# Redesigning a minibinder for a winged helix-turn-helix regulator

Our target is a winged helix-turn-helix transcriptional regulator from Hyphomicrobiales.

Target sequence: MSECCPTCGQKLPDDGALQIDYEAGIVVFGGRFASFPKQEFEILAALLESSPRVLSKDQLLARAYPASADEEPEIKIVDVYVCKIRKKLAGIPLNIQTEWGRGYRVILGDLPDA

Starting binder: NNYYKYYRFERYLRRIARFFDEVIENMRRNGADPAAIREAERYAENFKEQAAGFTPEDVDLLKRIYRFFRRKYRAQ

Backbone model:
């Protein structure tokens, strides 16, 4: 029986549980799933790995666009990605919080039966 | 080359929908746990809800969805 996963930084859920497939870029919970293009998922994965700590927009941008890229988008693209991720996480208990002046973090939300 | 994108897009949408139908039918035939069957039904319903928002530009995303659920329900 699996214990909490130390690399994901979140307690592994029980029945009806949250699962995250980092290779596929897919999050599932209780018959709902969300799928993410590469840059969106890199941002979500960074937030999950650091949860509950806040990551700055610069840290998130660097994760989505590695230093080897010839053109890096403006930092405001991070806000666009967070907006898209939030919409896709509807019904999934992962809550991305805006920390004004600092960046973003993700926390585990309330489960539907709790 | 819109026909090619459209053709592949429609093909993957149908493939995923058919995959869920086959998984659910096999689970029922094999007497799987009703909770597991209901979960698979919910994934299929959730896919249909999201399908209205996919476009032919999403073919690679559809491929990843298909691979994920094929692995999840392997040996079904």
């Amino acid at each position: 029986m699996s214990e909490c996963c130390p690399t994901c930084g979140q307690k592994l859920p029980d029945d009806g549980a949250l699962q995250i497939d980092y290779e596929a870029g897919i999050v599932v919970f209780g018959g709902r799933f969300a799928s993410f293009p590469k840059q969106e998922f890199e941002i979500l994965a960074a937030l999950l790995e650091s949860s509950p700590r806040v990551l700055s927009k610069d840290q998130l941008l660097a994760r989505a666009y590695p230093a080897s890229a010839d053109e890096e988008p403006e930092i405001k693209i991070v806000d666009v990605y967070v907006c898209k991720i939030r919409k896709k996480l509807a019904g999934i208990p992962l809550n991305i919080q805006t920390e004004w002046g600092r960046g973003y973090r993700v926390i585990l939300g309330d489960l539907p039966d709790a | 080359n819109n026909y090619y994108k459209y053709y592949r897009f429609e093909r993957y949408l149908r493939r995923i929908a058919r995959f869920f139908d086959e998984v659910i039918e096999n689970m029922r035939r094999n007497g799987a746990d009703p909770a597991a069957i209901r979960e698979a039904e919910r994934y299929a319903e959730n896919f249909k809800e999201q399908a209205a928002g996919f476009t032919p530009e999403d073919v690679d995303l559809l491929k990843r969805i298909y691979r994920f659920f094929r692995r999840k329900y392997r040996a079904q």

Every structure and binding change you'll meet here is a computer prediction, with nothing measured at the bench.

## 1. F47R

Following F47R, our binder is predicted to bind far more weakly. Phe47, in its second helix, rests against the target's Phe33; with arginine, no reliable binding pose emerges. A charged side chain is probably a poor partner for that ring. We keep the parent sequence, meaning our best design so far.

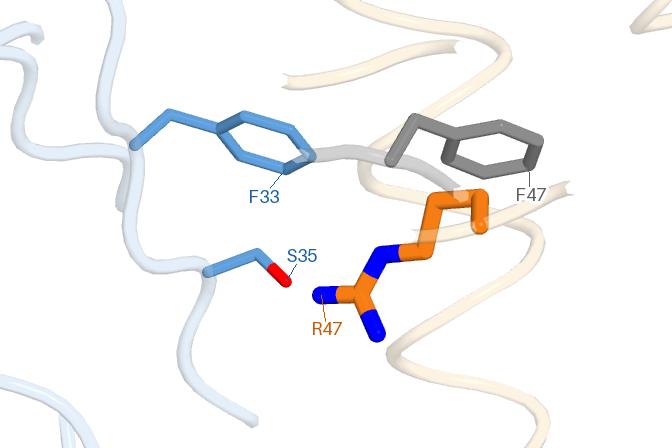
F47R overlaid on the parent's pose near target Phe33 and Ser35, with the old side chain gray, the new one orange and target residues blue. Throughout, dashed lines are the polar contacts of just the one model drawn; only those that persist from model to model count as bonds in the text.

## 2. I65Y

What we model here is I65Y, and it appears to impair binding severely. Ile65, in the binder's third helix, sits against target Phe33 and Ser35, while the tyrosine version finds no convincing pose. This spot may suit a compact, nonpolar side chain better than a ring.

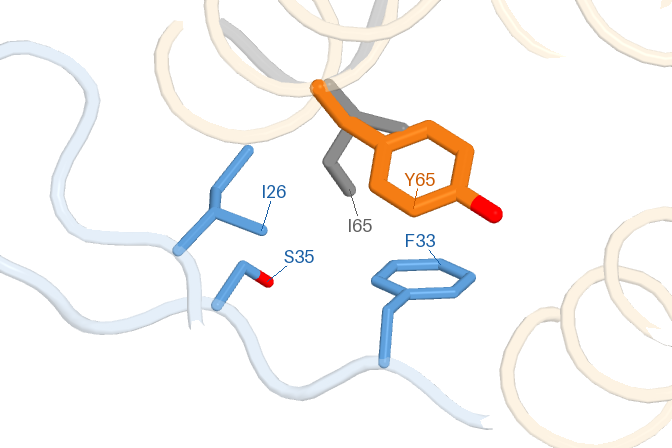
I65Y overlaid on the parent's pose, with target Ile26, Phe33 and Ser35.

## 3. I65H

The I65H form is expected to grip the target far less tightly. Histidine is smaller than tyrosine, yet its pose is also uncertain. Both are flat and partly polar, so either shape or polarity could be the trouble. Ile65 stays.

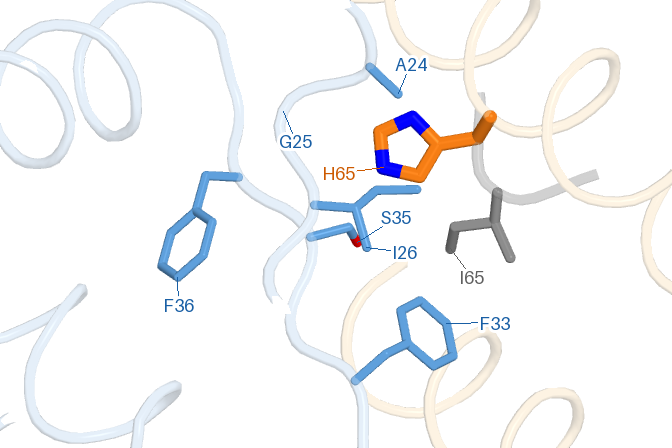
I65H with target Ile26, Phe33, Ser35 and neighboring residues.

## 4. K72H

Following K72H, predicted binding is about as strong as before. Lys72, further along the third helix, only grazes target Gln19, and histidine makes no lasting contact. There seems to be little to lose here, but with no gain we keep lysine.

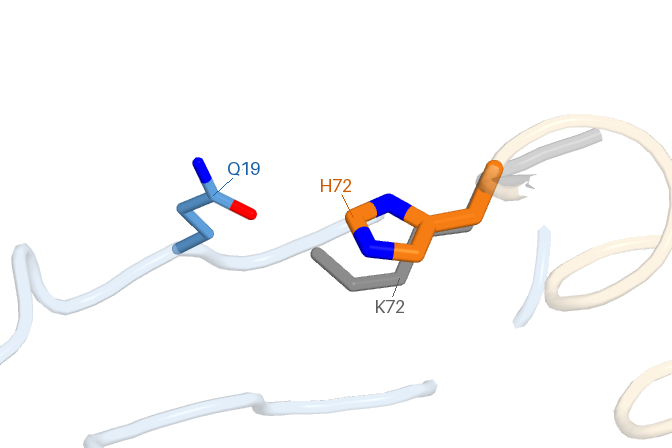
K72H with target Gln19.

## 5. F69Y

Next we model F69Y, which appears to weaken binding sharply. Phe69, in the third helix, also leans on target Phe33. We add only a hydroxyl, yet the variant can't be placed reliably. That group may crowd the site or end up buried without a hydrogen-bond partner, so Phe69 stays.

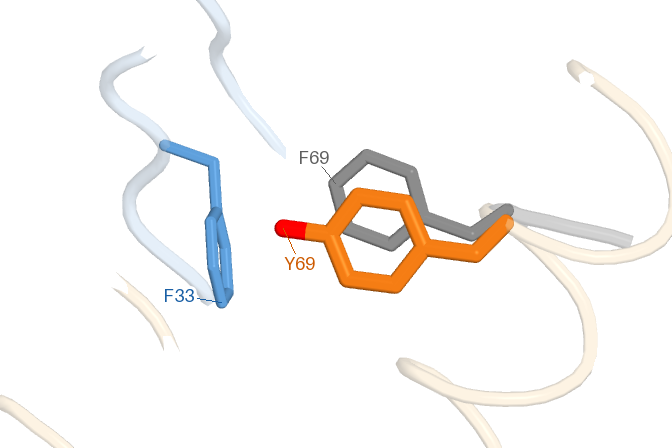
F69Y overlaid on the parent's pose, with target Phe33.

## 6. R64W

The R64W form is predicted to grip less tightly. From the third helix, Arg64 hydrogen-bonds to the backbone of target Ala24 and Phe36. With tryptophan, the binder sits differently: the new side chain hydrogen-bonds to target Asp21 and lies against it, Ala24, Ile26, Val28 and Phe33. That broad contact apparently can't make up for the original arrangement, so we keep arginine.

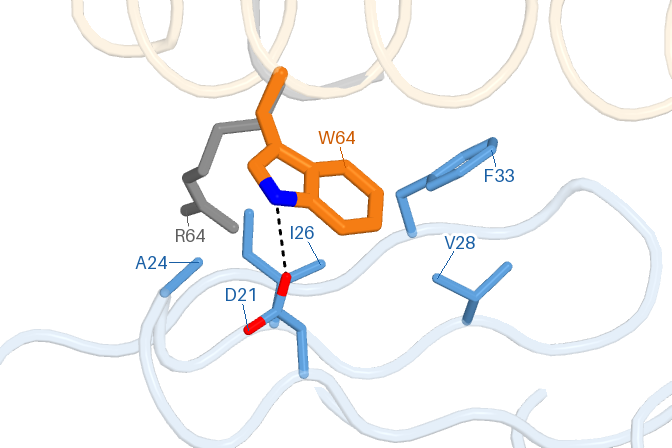
R64W with the old binder overlaid on the new pose, showing target Asp21, Ala24, Ile26, Val28 and Phe33.

## 7. R42G

Following R42G, the binder is predicted to bind more strongly. Arg42, in the second helix, presses against Gly31 in a target loop, which glycine hardly reaches. So why the gain? Perhaps removing a long side chain lets the helix settle against the loop, though the contacts don't prove it. R42G enters the parent sequence.

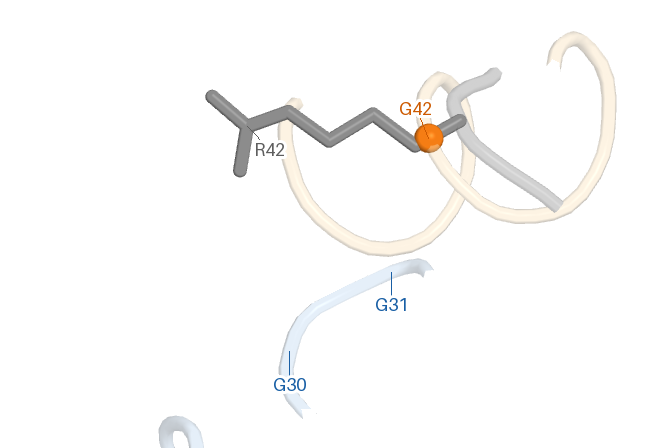
R42G with target Gly30 and Gly31.

## 8. L61V

When we model L61V, binding appears essentially unaffected. Leu61, in the third helix, touches target Ser35, whereas valine touches Pro37. One modest contact seems to stand in for another, and we stay with leucine.

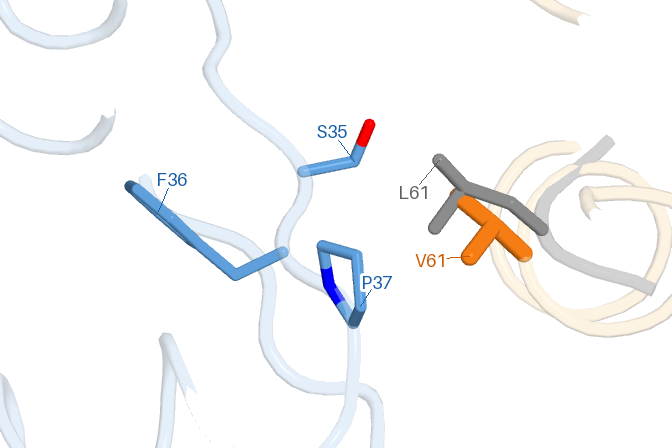
L61V with target Ser35, Phe36 and Pro37.

## 9. Y43R

The Y43R form has a far looser predicted grip. Tyr43, in the second helix, covers target Val28, Gly31, Arg32 and Phe33, and its backbone hydrogen-bonds to that of Gly31. Arginine yields no trustworthy pose, plausibly because it brings charge onto a largely nonpolar patch. We drop this swap.

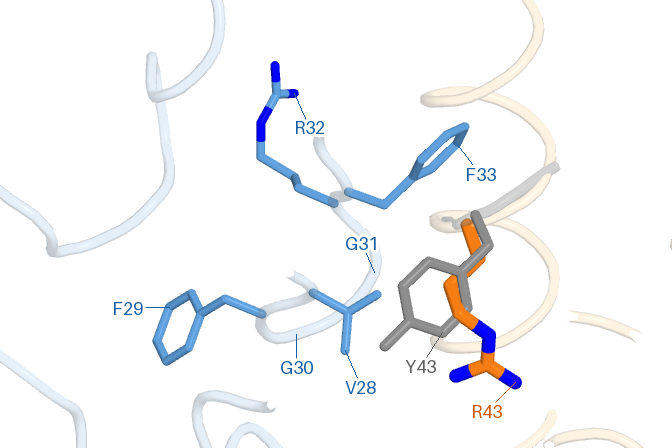
Y43R overlaid on the parent's pose, with the target stretch from Val28 to Phe33.

## 10. K72E

Following K72E, we expect binding about as strong as before. Glutamate brushes target Gln19 just as lysine does. Since even reversing the charge matters so little, this position probably contributes little. The parent sequence stands.

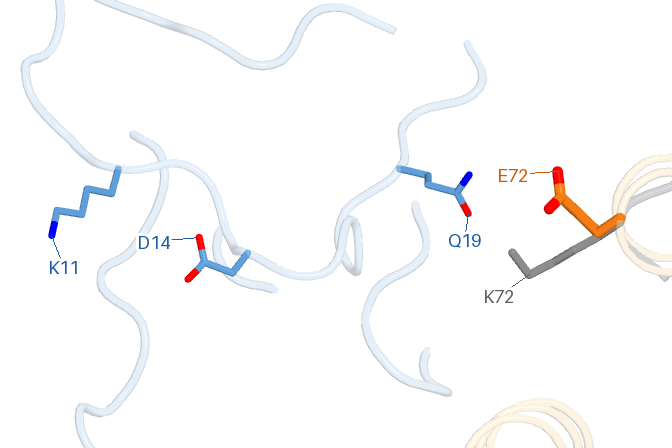
K72E with target Lys11, Asp14 and Gln19.

## 11. N46W

Here we model N46W, and it appears to damage binding badly. Asn46, in the second helix, lies against target Arg32 and Phe33 and hydrogen-bonds to the Phe33 backbone. Tryptophan still touches both residues but loses that bond. The small amide seems to matter more than added surface, so we keep it.

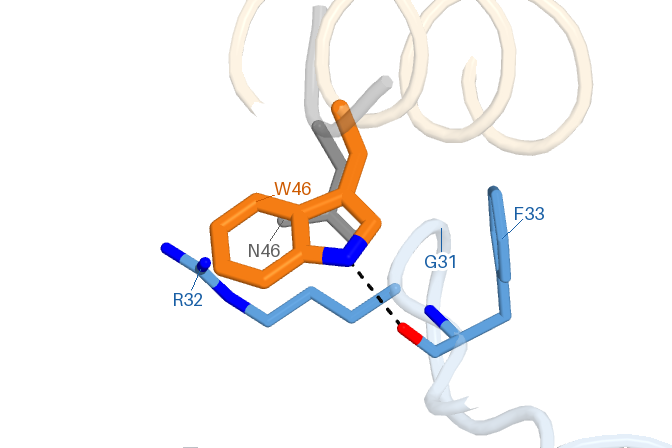
N46W with target Gly31, Arg32 and Phe33.

## 12. Y43L

The Y43L form is predicted to grip more tightly. Like tyrosine, leucine covers target Val28, Gly31, Arg32 and Phe33 and keeps the backbone bond to Gly31. With the partners unchanged, we can only infer that a smaller, nonpolar side chain fits more comfortably. Y43L joins R42G in the parent sequence.

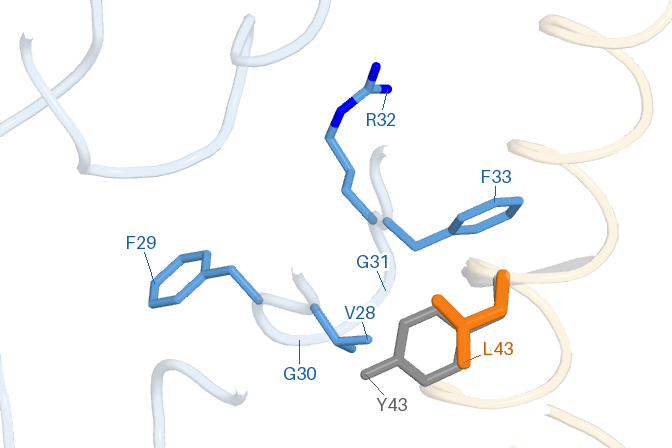
Y43L with the target stretch from Val28 to Phe33.

## 13. E45A

Following E45A, computed binding is much the same. Neither glutamate nor alanine at this second-helix position holds a contact with the target, which fits the lack of effect. We leave Glu45 in place.

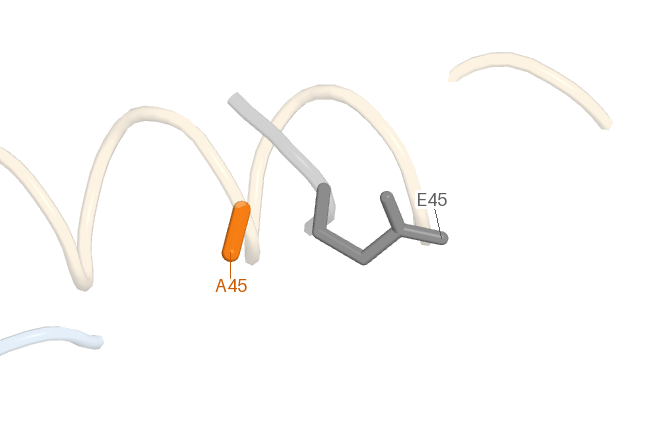
E45A, with no target residue near enough to draw.

## 14. N46T

Now we model N46T, which appears to impair binding greatly. Threonine is small and polar, but we get no dependable pose. Its short, branched side chain probably can't reproduce asparagine's bond to the target's Phe33 backbone. Together with tryptophan, this suggests that reach and geometry matter, and Asn46 stays.

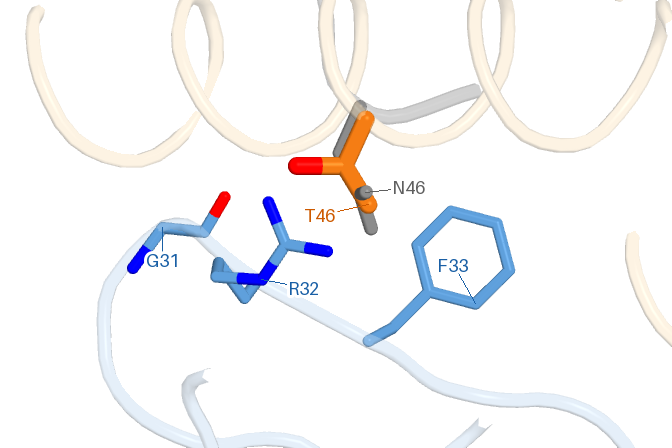
N46T overlaid on the parent's pose, with target Gly31, Arg32 and Phe33.

## 15. Q50I

The Q50I form is expected to hold the target far less tightly. Gln50, one helical turn beyond Asn46, also touches target Phe33 and hydrogen-bonds to its backbone. Isoleucine's side chain can't make that bond, which may be why the pose becomes uncertain. We keep glutamine.

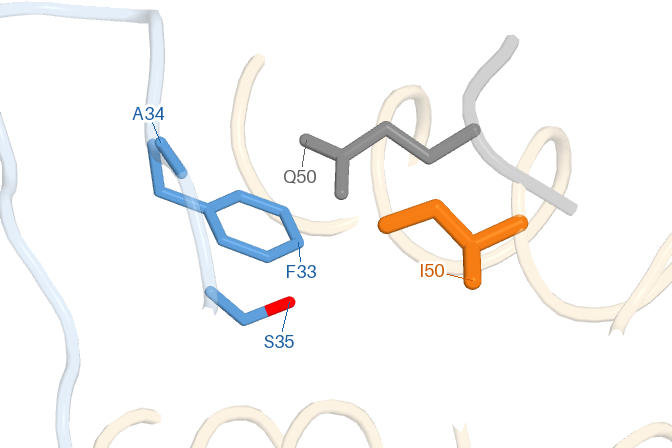
Q50I overlaid on the parent's pose, with target Phe33, Ala34 and Ser35.

## 16. L43E

Following L43E, predicted binding is far weaker. Leucine's fit over target Val28 through Phe33 gives way to no clear pose, even though target Arg32 might seem a natural partner for glutamate. Recall arginine at this position: the patch seems to dislike charge of either sign. Leu43 stays.

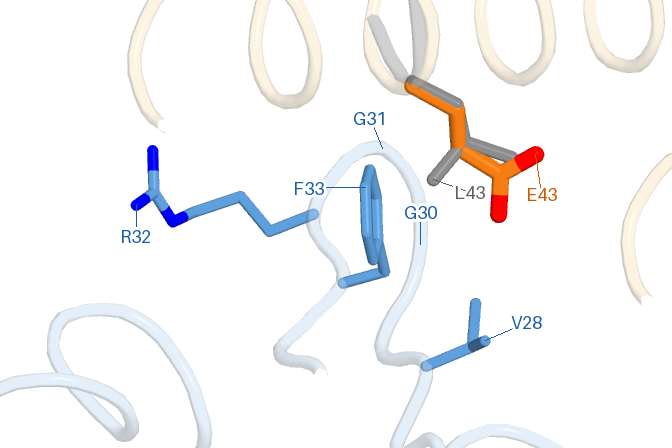
L43E overlaid on the parent's pose, with target Val28, Gly31, Arg32 and Phe33.

## 17. V59A

What we model this round is V59A, and it appears to enhance binding. Neither side chain at this third-helix position keeps a contact with the target, so the contacts don't explain the gain. Alanine favors helices more than valine does, but an effect on the fold is only a guess. V59A enters the parent sequence.

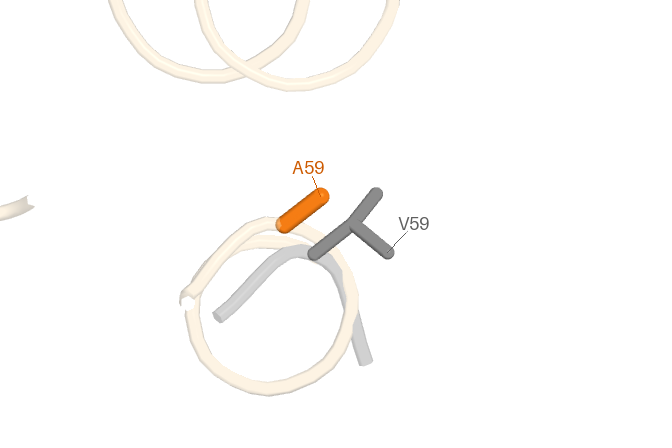
V59A, with no target residue near enough to draw.

## 18. L43F

The L43F form has a looser predicted grip. Phenylalanine keeps leucine's contacts, including the backbone bond to target Gly31, and also reaches Gly30. Yet like tyrosine it trails leucine, suggesting that a ring is tolerated but somewhat bulky here. We keep leucine.

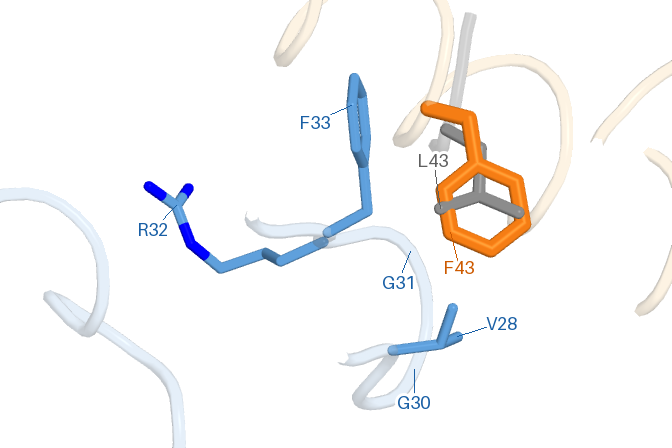
L43F with target Val28, Gly30, Gly31, Arg32 and Phe33.

## 19. F47S

Following F47S, the binder is predicted to bind far more weakly. Serine still touches target Phe33, but offers little of phenylalanine's nonpolar surface. Taken with arginine, this suggests the position needs a sizable hydrophobic group, so Phe47 stays.

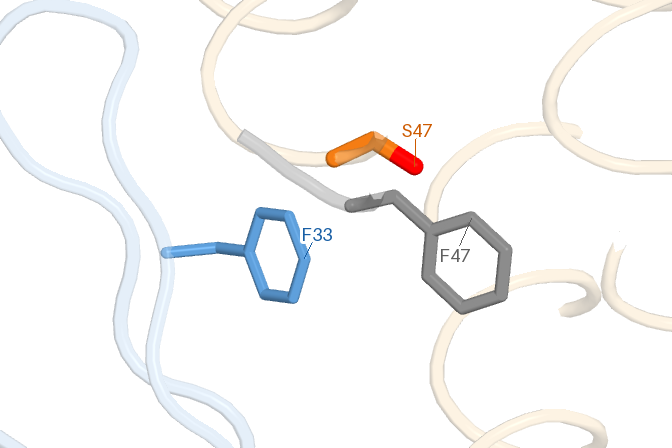
F47S with target Phe33.

## What this target wants

Our best design carries R42G/Y43L/V59A. It has a confidently modeled interface and is predicted to bind far better than the starting binder.

Final binder: NNYYKYYRFERYLRRIARFFDEVIENMRRNGADPAAIREAEGLAENFKEQAAGFTPEDADLLKRIYRFFRRKYRAQ

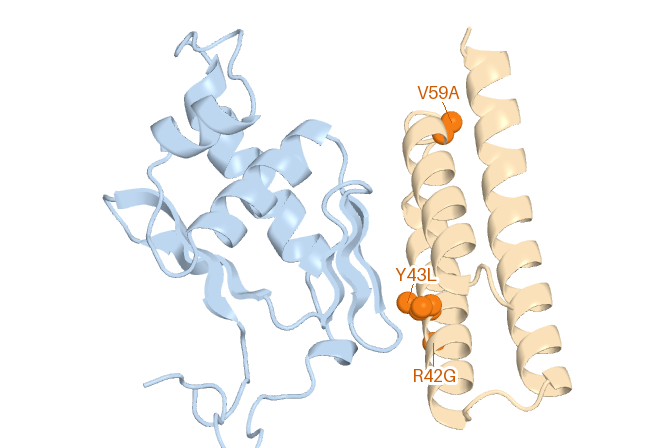
The final complex, with the target pale blue, the binder pale orange and the changed side chains as orange spheres.

So what should you take away? The predictions favor surrounding the target's Phe33 with well-fitted nonpolar side chains: the binder's Leu43, Phe47, Ile65 and Phe69. Leucine is preferred to the rings tried at 43. Avoid charge at 43 and 47, a small polar residue at 47, polar rings at 65 and an added hydroxyl at 69.

They also favor hydrogen bonds to the target's backbone. Keep the binder's Asn46 and Gln50, whose amides reach Phe33, and Arg64, which reaches Ala24 and Phe36. Touching more target residues is no substitute in these models.

The binder's Phe68 lies against target Asp21, Ala24, Ile26 and Val28, and its Arg71 forms a salt bridge with Asp21, though neither is varied here. Binder positions 45, 61 and 72 tolerate the swaps tried, although Lys72 does hydrogen-bond to target Gln19 in the final model. Finally, the predictions favor glycine at 42, beside the target's loop, and alanine at 59, away from direct contact.